Designing a nanobody against a halobacterial output domain

One arginine stands out on the helical face of the target, a Halobacterial output domain-containing protein from Halobacteriales. In the starting complex, acidic side chains of the nanobody pair with its charged tip while an aromatic ring and a valine rest against it. All structures and binding outcomes described here are computed, not measured.

Target sequence: MGGETLRRAGIRLEEASETVENGLISKRLARLADQCRSLADRDPDADQLARLETTIRSASRRLDGDVAVTVRRAGQDVVVYRDQRE

Starting nanobody sequence: EVQLVESGGGLVEAGGSLRLSCVASGLVNEHQREAWFRQVPGQEREFVSHIMDDPMEPYYADSVKGRFTISRDNAKNAMYLQMNELKPDDTAVYYCAAEYYQVLFEYVNDILPFWGQGTQVTVSS

The predicted pose of the binder on its target:
């Protein structure tokens, strides 16, 4: 129903994965993108959303510059999704 | 621990304005987001607005967009909600809420939630 915000987070993470030069970090971001898209279809619970949010934020802490901002904005989309559906 | 104190509620006529404040005290971790929620007795709590950090990004429920403005003063550890063009339907107890990241080494371990006591806003027709 309201999964478009989580899908937006996935789009941002996919874009970041394509920008980052480090292959291991790139793969981690792509997996997070897939997770956002998957959860968007499944009405995730609060614990799943919290785990997703903390994982995205942790990933951003290993990045710099514009790509780090992109990943942080994806995390912010998860928070918007959580706050809106209540 | 962190404590949130709301102020600025009261009685106002329709079309009027109020400014709510939320001041945080105590030791805080890395900010995640601060929010306003409101509740009418007998109804579920409703999201009003939040502001997030790094980057700073305000967000609003559709019912208040264009009328309410959220802001933050990091030096005062305070968040504000400017409420304009108030309607009787805005009558509620408004709650300040905050979530902070608990960071261990290089990763975010948890999200720590805190709530204020609430402040009554009553809009008369």

Residues are numbered sequentially along each chain, without antibody-specific numbering. The arginine is target Arg57, and nearby lie the target's Glu53, Arg61 and Arg72. The site continues along a helix bearing Gln76, Val79, Val80, Arg82 and Asp83. Each mutant is built on and compared with the reference, the best design so far, which is initially the starting nanobody.

Predicted affinity for the D53Q+Y101L mutant goes down. Binder Tyr101, in CDR3, hydrogen bonds to target Glu53 and packs against both Glu53 and Arg57. Leucine, lacking the ring and hydroxyl, keeps only the Arg57 contact. In CDR2, the new Gln53 gains a backbone hydrogen bond to target Gln76, but binder His50 and Tyr59 lose packing. These losses probably outweigh the gain.

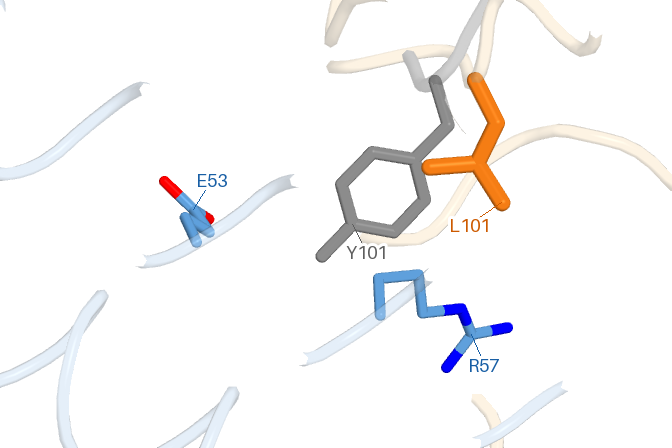
Y101L beside target Glu53 and Arg57, with the old side chain gray, the new one orange and target residues blue. Only one of the repeated predictions is pictured each time, with dashes for its possible hydrogen bonds; only those that persist from model to model count as bonds in the text.

In the computational screen, E30D+D54Q is predicted to weaken binding greatly. In the reference, binder Glu30 of CDR1 forms salt bridges with target Arg57 and Arg61, and Asp54 of CDR2 with Arg57 and Arg72. The mutant has no reliable pose, so its contacts are unknown. Shortening one acid and neutralizing the other plausibly leaves these arginines poorly paired.

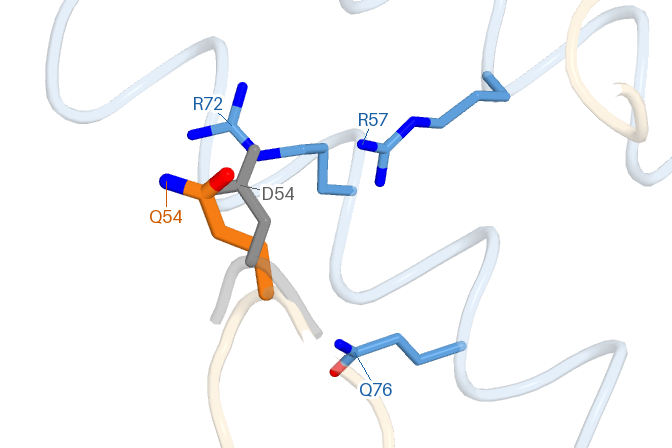
D54Q laid onto the reference pose, with target Arg57, Arg72 and Gln76.

Against the target, Y59R+V103S+D110T makes for a much worse predicted binder. Binder Tyr59 in CDR2 lies against target Val80 and hydrogen bonds to Gln84. In CDR3, Val103 leans on target Arg61 and Asp110 grazes Thr54. No convincing complex emerges. Lost nonpolar packing may contribute, but the edits cannot be judged separately.

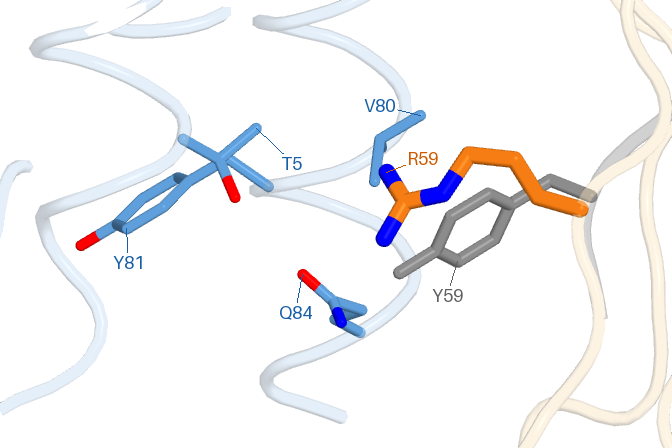
Y59R laid onto the reference pose, with target Thr5, Val80, Tyr81 and Gln84.

Predicted affinity falls sharply for Q32Y+D54S+V108S. Binder Gln32 in CDR1 normally hydrogen bonds to target Glu53, while Val108 in CDR3 packs against Thr54 and Arg57. The mutant cannot be placed with confidence. Serines supply neither the charge of Asp54 nor the nonpolar bulk of Val108, so target Arg57 probably loses both kinds of support.

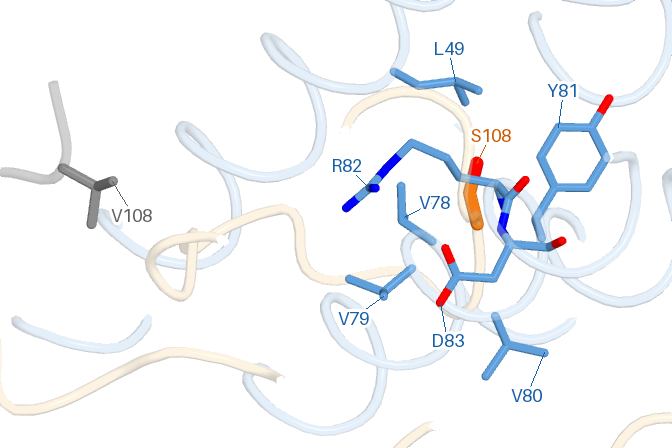
V108S laid onto the reference pose, with target Leu49 and the stretch from Val78 to Asp83.

R33V+H50S+P55Q is predicted to weaken binding severely. Binder Arg33 in CDR1 forms a salt bridge with target Asp83, His50 in CDR2 hydrogen bonds to the same acid, and both pack against Val79. Binder Pro55 rests on target Arg73 and Gln76. The mutant's position is unresolved, perhaps because Asp83 loses its polar partners just as CDR2 loses a rigid proline.

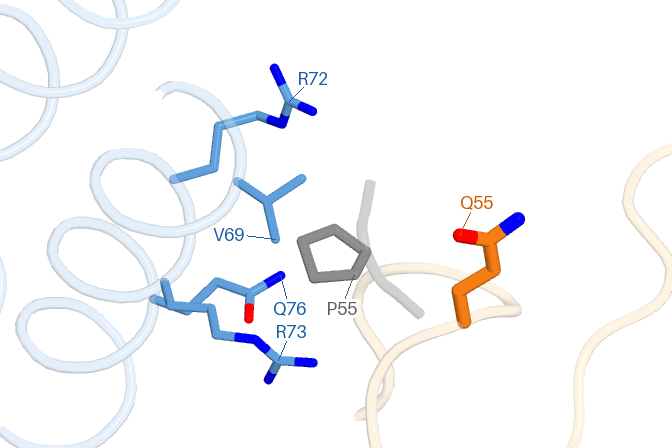
P55Q laid onto the reference pose, with target Val69, Arg72, Arg73 and Gln76.

Y59D+D110P makes for a far poorer binder in the model. It trades the Tyr59 ring beside target Val80 and Gln84 for a short acid, and puts proline where the binder only brushes Thr54. No dependable pose results. Charge near a nonpolar surface could be costly, as could a constrained CDR3 backbone.

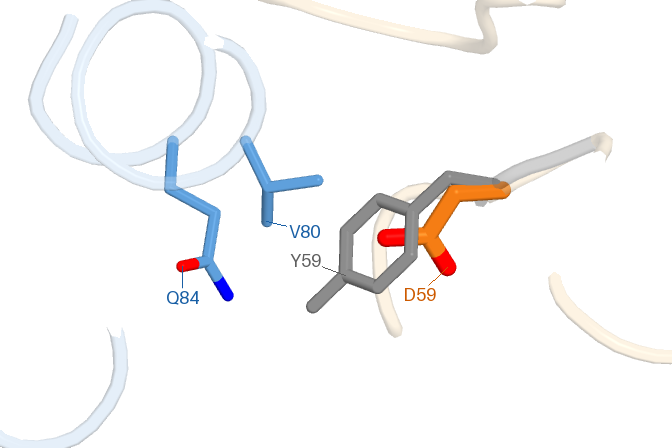
Y59D laid onto the reference pose, with target Val80 and Gln84.

Predicted affinity for R33N+H50F+D54Y drops steeply. These edits remove the binder's salt bridges from position 33 to target Asp83 and from position 54 to Arg57 and Arg72. Phenylalanine keeps a ring at position 50 but cannot copy histidine's hydrogen bond. The mutant finds no clear placement, suggesting that aromatic bulk does not make up for the lost polar pairing.

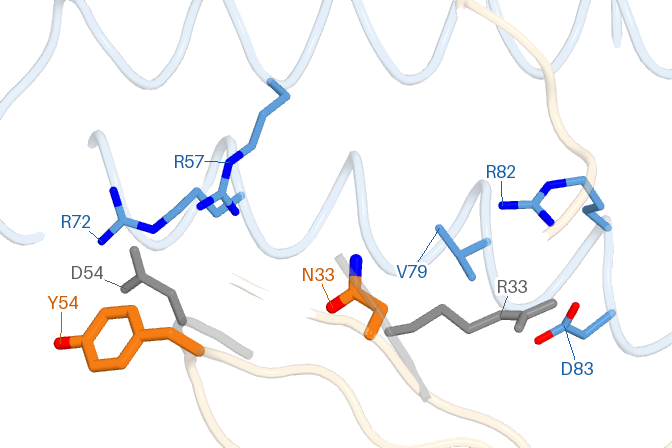
D54Y and R33N laid onto the reference pose, with target Arg57, Arg72, Val79, Arg82 and Asp83.

In the screen, Q32K+Y59N is predicted to strengthen binding. Where binder Gln32 offers target Glu53 a hydrogen bond, Lys32 forms a salt bridge and packs against it, though it also approaches the like-charged Arg82. Asn59 only skims target Val80 and Gln84, so the tyrosine's contacts are dispensable in this combination.

Elsewhere, binder Asp54 gains a backbone hydrogen bond to target Arg57, and Val108 shifts its packing from Thr54 to Ser58. Binder Glu99 no longer sits close to target Glu53, although Asp110 now does. The new salt bridge is the likeliest source of the gain, but it is not tested alone. Both edits are carried forward in the new reference.

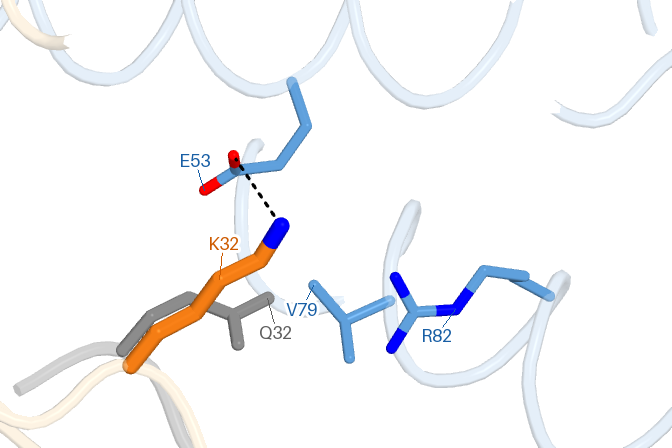
Q32K with target Glu53, Val79 and Arg82.

Against the target, R33K+E57A+Y101W is expected to make a much worse binder. Lysine keeps the charge of binder Arg33 but lacks its broad guanidinium group for engaging target Asp83. Alanine removes the salt bridge from binder Glu57, in CDR2, to target Arg73. Tryptophan puts a larger ring without a hydroxyl where Tyr101 meets target Glu53. With no trustworthy pose, the cause remains open.

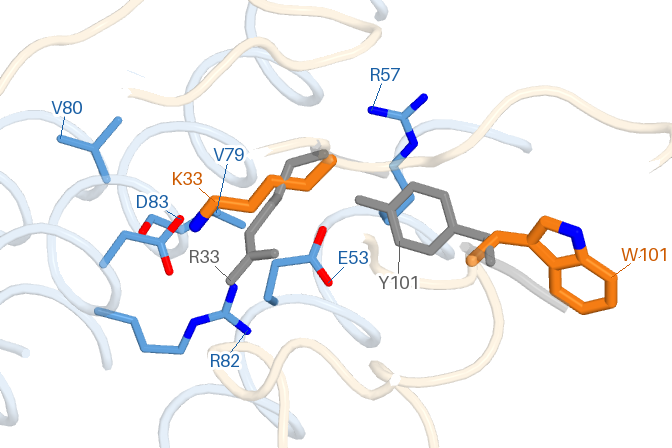
Y101W and R33K laid onto the reference pose, with target Glu53, Arg57, Val79, Val80, Arg82 and Asp83.

Predicted affinity for E57Q+Y107R+D110N goes up. Binder position 57 exchanges its salt bridge with target Arg73 for a hydrogen bond to Gln76. In CDR3, Arg107 makes only glancing contact with target Ser58, as the tyrosine does. Asn110 removes a negative charge close to target Glu53 while easing away from Thr54, and binder Val103 loses its packing on Arg61. Relief of repulsion is a reasonable explanation, though no edit can claim the credit alone. All three join the reference.

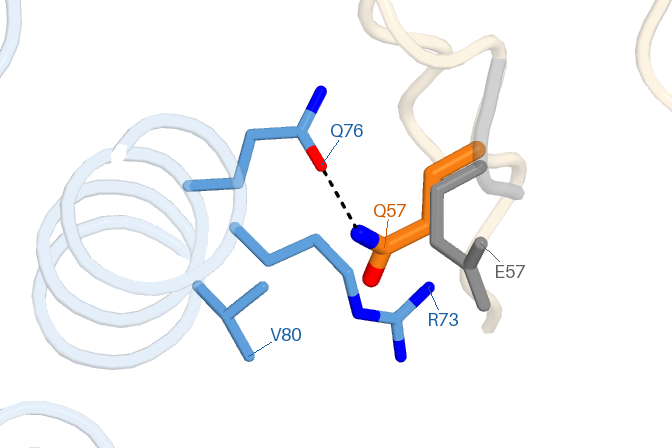
E57Q with target Arg73, Gln76 and Val80.

D53T+N59H is predicted to weaken binding considerably. In the present reference, binder Asp53 has a backbone hydrogen bond to target Gln76, and Asn59 is only lightly engaged with Val80 and Gln84. The mutant yields no credible complex, and these modest contacts do not explain why.

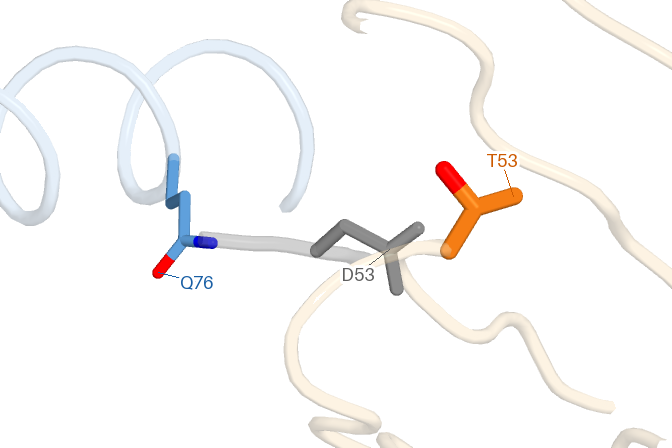
D53T laid onto the reference pose, with target Gln76.

E30R+D53S+F105Y makes for a far weaker binder by prediction. Binder Glu30 pairs with target Arg57, Asp53 has its backbone bond to Gln76, and Phe105 in CDR3 just reaches Arg61. The mutant's pose is uncertain. Charge reversal at position 30 is the natural suspect, since it would turn attraction to Arg57 into repulsion.

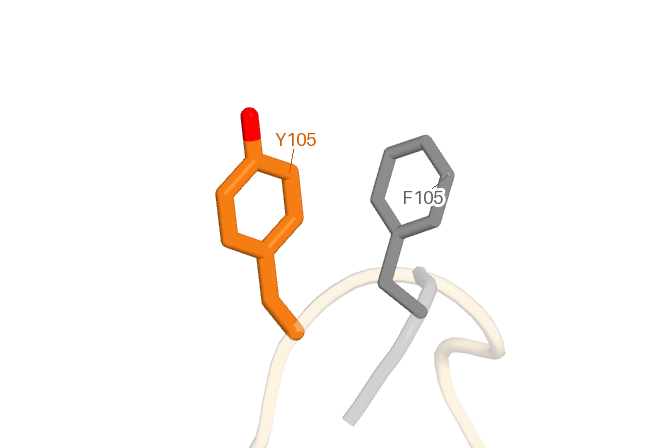
F105Y laid onto the reference pose, with no target residue near enough to draw.

Predicted affinity for R33Y+D53F+Y101R falls a long way. Tyrosine cannot replace the salt bridge from binder Arg33 to target Asp83, and phenylalanine adds bulk where the binder meets Gln76. Arginine at position 101 might pair with target Glu53, but would also bring positive charge toward Arg57. No firm pose is available to distinguish these effects.

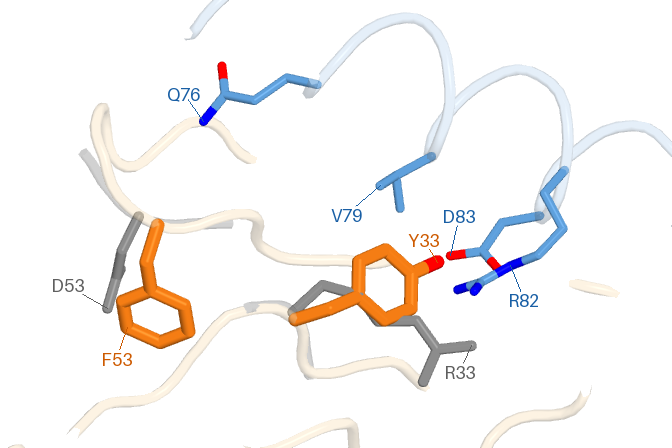
R33Y and D53F laid onto the reference pose, with target Gln76, Val79, Arg82 and Asp83.

In the screen, M52H+P55W is predicted to weaken binding greatly. Binder Met52 lies against target Gln76 and Val79, while Pro55 fits against Arg73 and Gln76. The mutant does not settle into a reliable complex. Histidine is stiffer and more polar than methionine, and tryptophan is much larger than proline, so CDR2 may no longer fit along the helix.

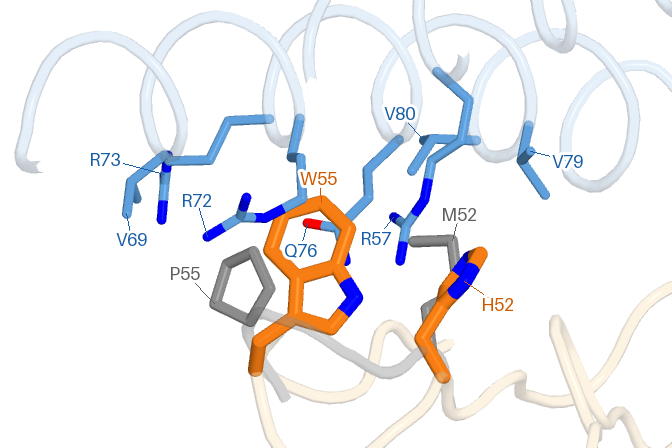
P55W and M52H laid onto the reference pose, with target Arg57, Val69, Arg72, Arg73, Gln76, Val79 and Val80.

Against the target, E30R+Y101F makes for a much worse modelled binder. The edits take away the acid that binder Glu30 offers target Arg57 and the hydroxyl that Tyr101 offers Glu53. The placement is again doubtful. Both mutants containing E30R fare this way, consistent with repulsion from Arg57, though neither isolates it.

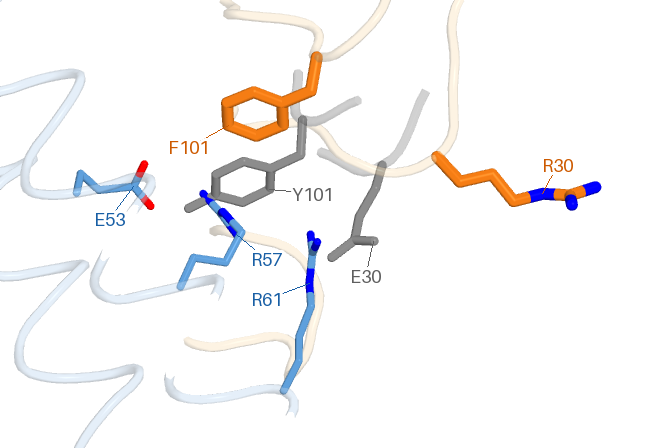
Y101F and E30R with target Glu53, Arg57 and Arg61.

Predicted affinity for P55N+N59D+N110S declines sharply. Binder Asn59 and Asn110 have little contact with the target, whereas Pro55 packs against Arg73 and Gln76 and makes a backbone hydrogen bond to the latter. No secure pose is found. Losing proline could loosen CDR2, but the acid at position 59 also appears in an earlier poorly scoring mutant, so either may matter.

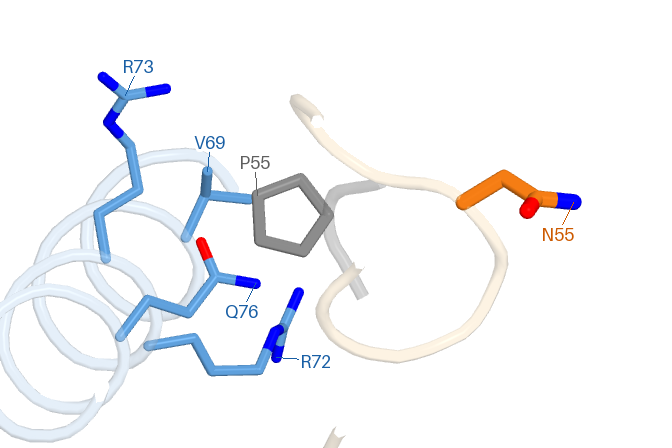
P55N laid onto the reference pose, with target Val69, Arg72, Arg73 and Gln76.

Y101F+V108S+N110S is predicted to weaken binding. Binder Phe101 still packs against target Glu53 and Arg57 but loses the hydrogen bond. Val108 rests on target Arg57, Ser58 and Arg61 and has a backbone hydrogen bond to Ser58, whereas Ser108 holds no stable contact, nor does Ser110. Binder Glu30 gains a salt bridge to target Arg61 and Pro55 reaches Val69, but Glu106 loses its salt bridge to Arg62 and Asp54 its backbone bond to Arg57. A looser CDR3 probably explains the decline. Because a pose survives with Y101F here, E30R looks the likelier cause of the larger drop in E30R+Y101F.

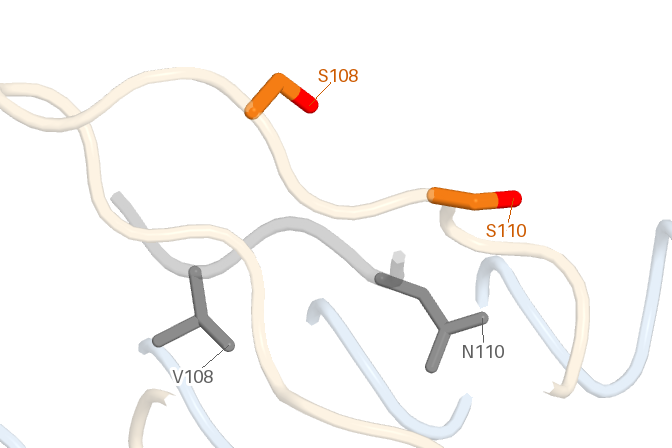
V108S and N110S with the reference binder laid onto the new pose, and no target residue near enough to draw.

The best design overall carries Q32K+E57Q+Y59N+Y107R+D110N. It is predicted to bind far better than the starting nanobody, and its interface is modelled with confidence.

Final nanobody sequence: EVQLVESGGGLVEAGGSLRLSCVASGLVNEHKREAWFRQVPGQEREFVSHIMDDPMQPNYADSVKGRFTISRDNAKNAMYLQMNELKPDDTAVYYCAAEYYQVLFERVNNILPFWGQGTQVTVSS

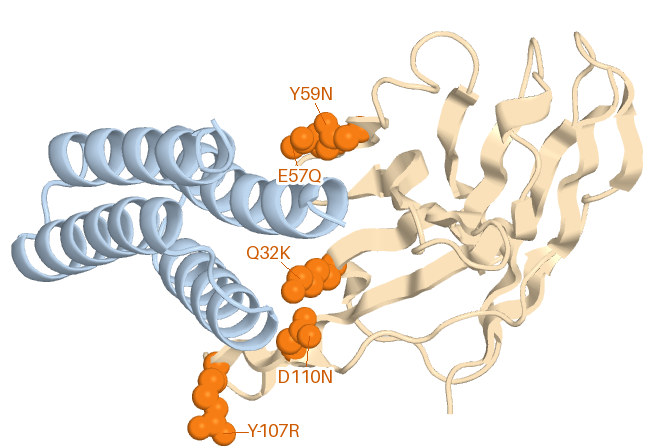
The whole final complex, with the target pale blue, the binder pale orange and side chains that differ from the start as orange spheres.

Since every mutant combines edits, the preferences of individual positions are inferences. Around target Arg57, the predictions favor acids at binder positions 30 and 54, the latter also serving Arg72, with valine at 108 for packing. Beside target Glu53, they favor lysine at 32, tyrosine with both ring and hydroxyl at 101, and a neutral asparagine at 110.

Along the helix from target Arg73 to Asp83, the favored binder keeps Met52 and Pro55 for a close fit, Asp53 and Gln57 for hydrogen bonds to Gln76, and Arg33 and His50 to cover Val79 and pair with Asp83. Binder Glu99 and Glu106 balance target Arg82 and Arg62. Position 59 can do with a small neutral amide, and the salt bridge to Arg73 can be spared. The predictions argue against positive charge facing Arg57, removing the partners of Asp83, crowding CDR2 with large rings, and trading the packing of Val108 for a small polar side chain.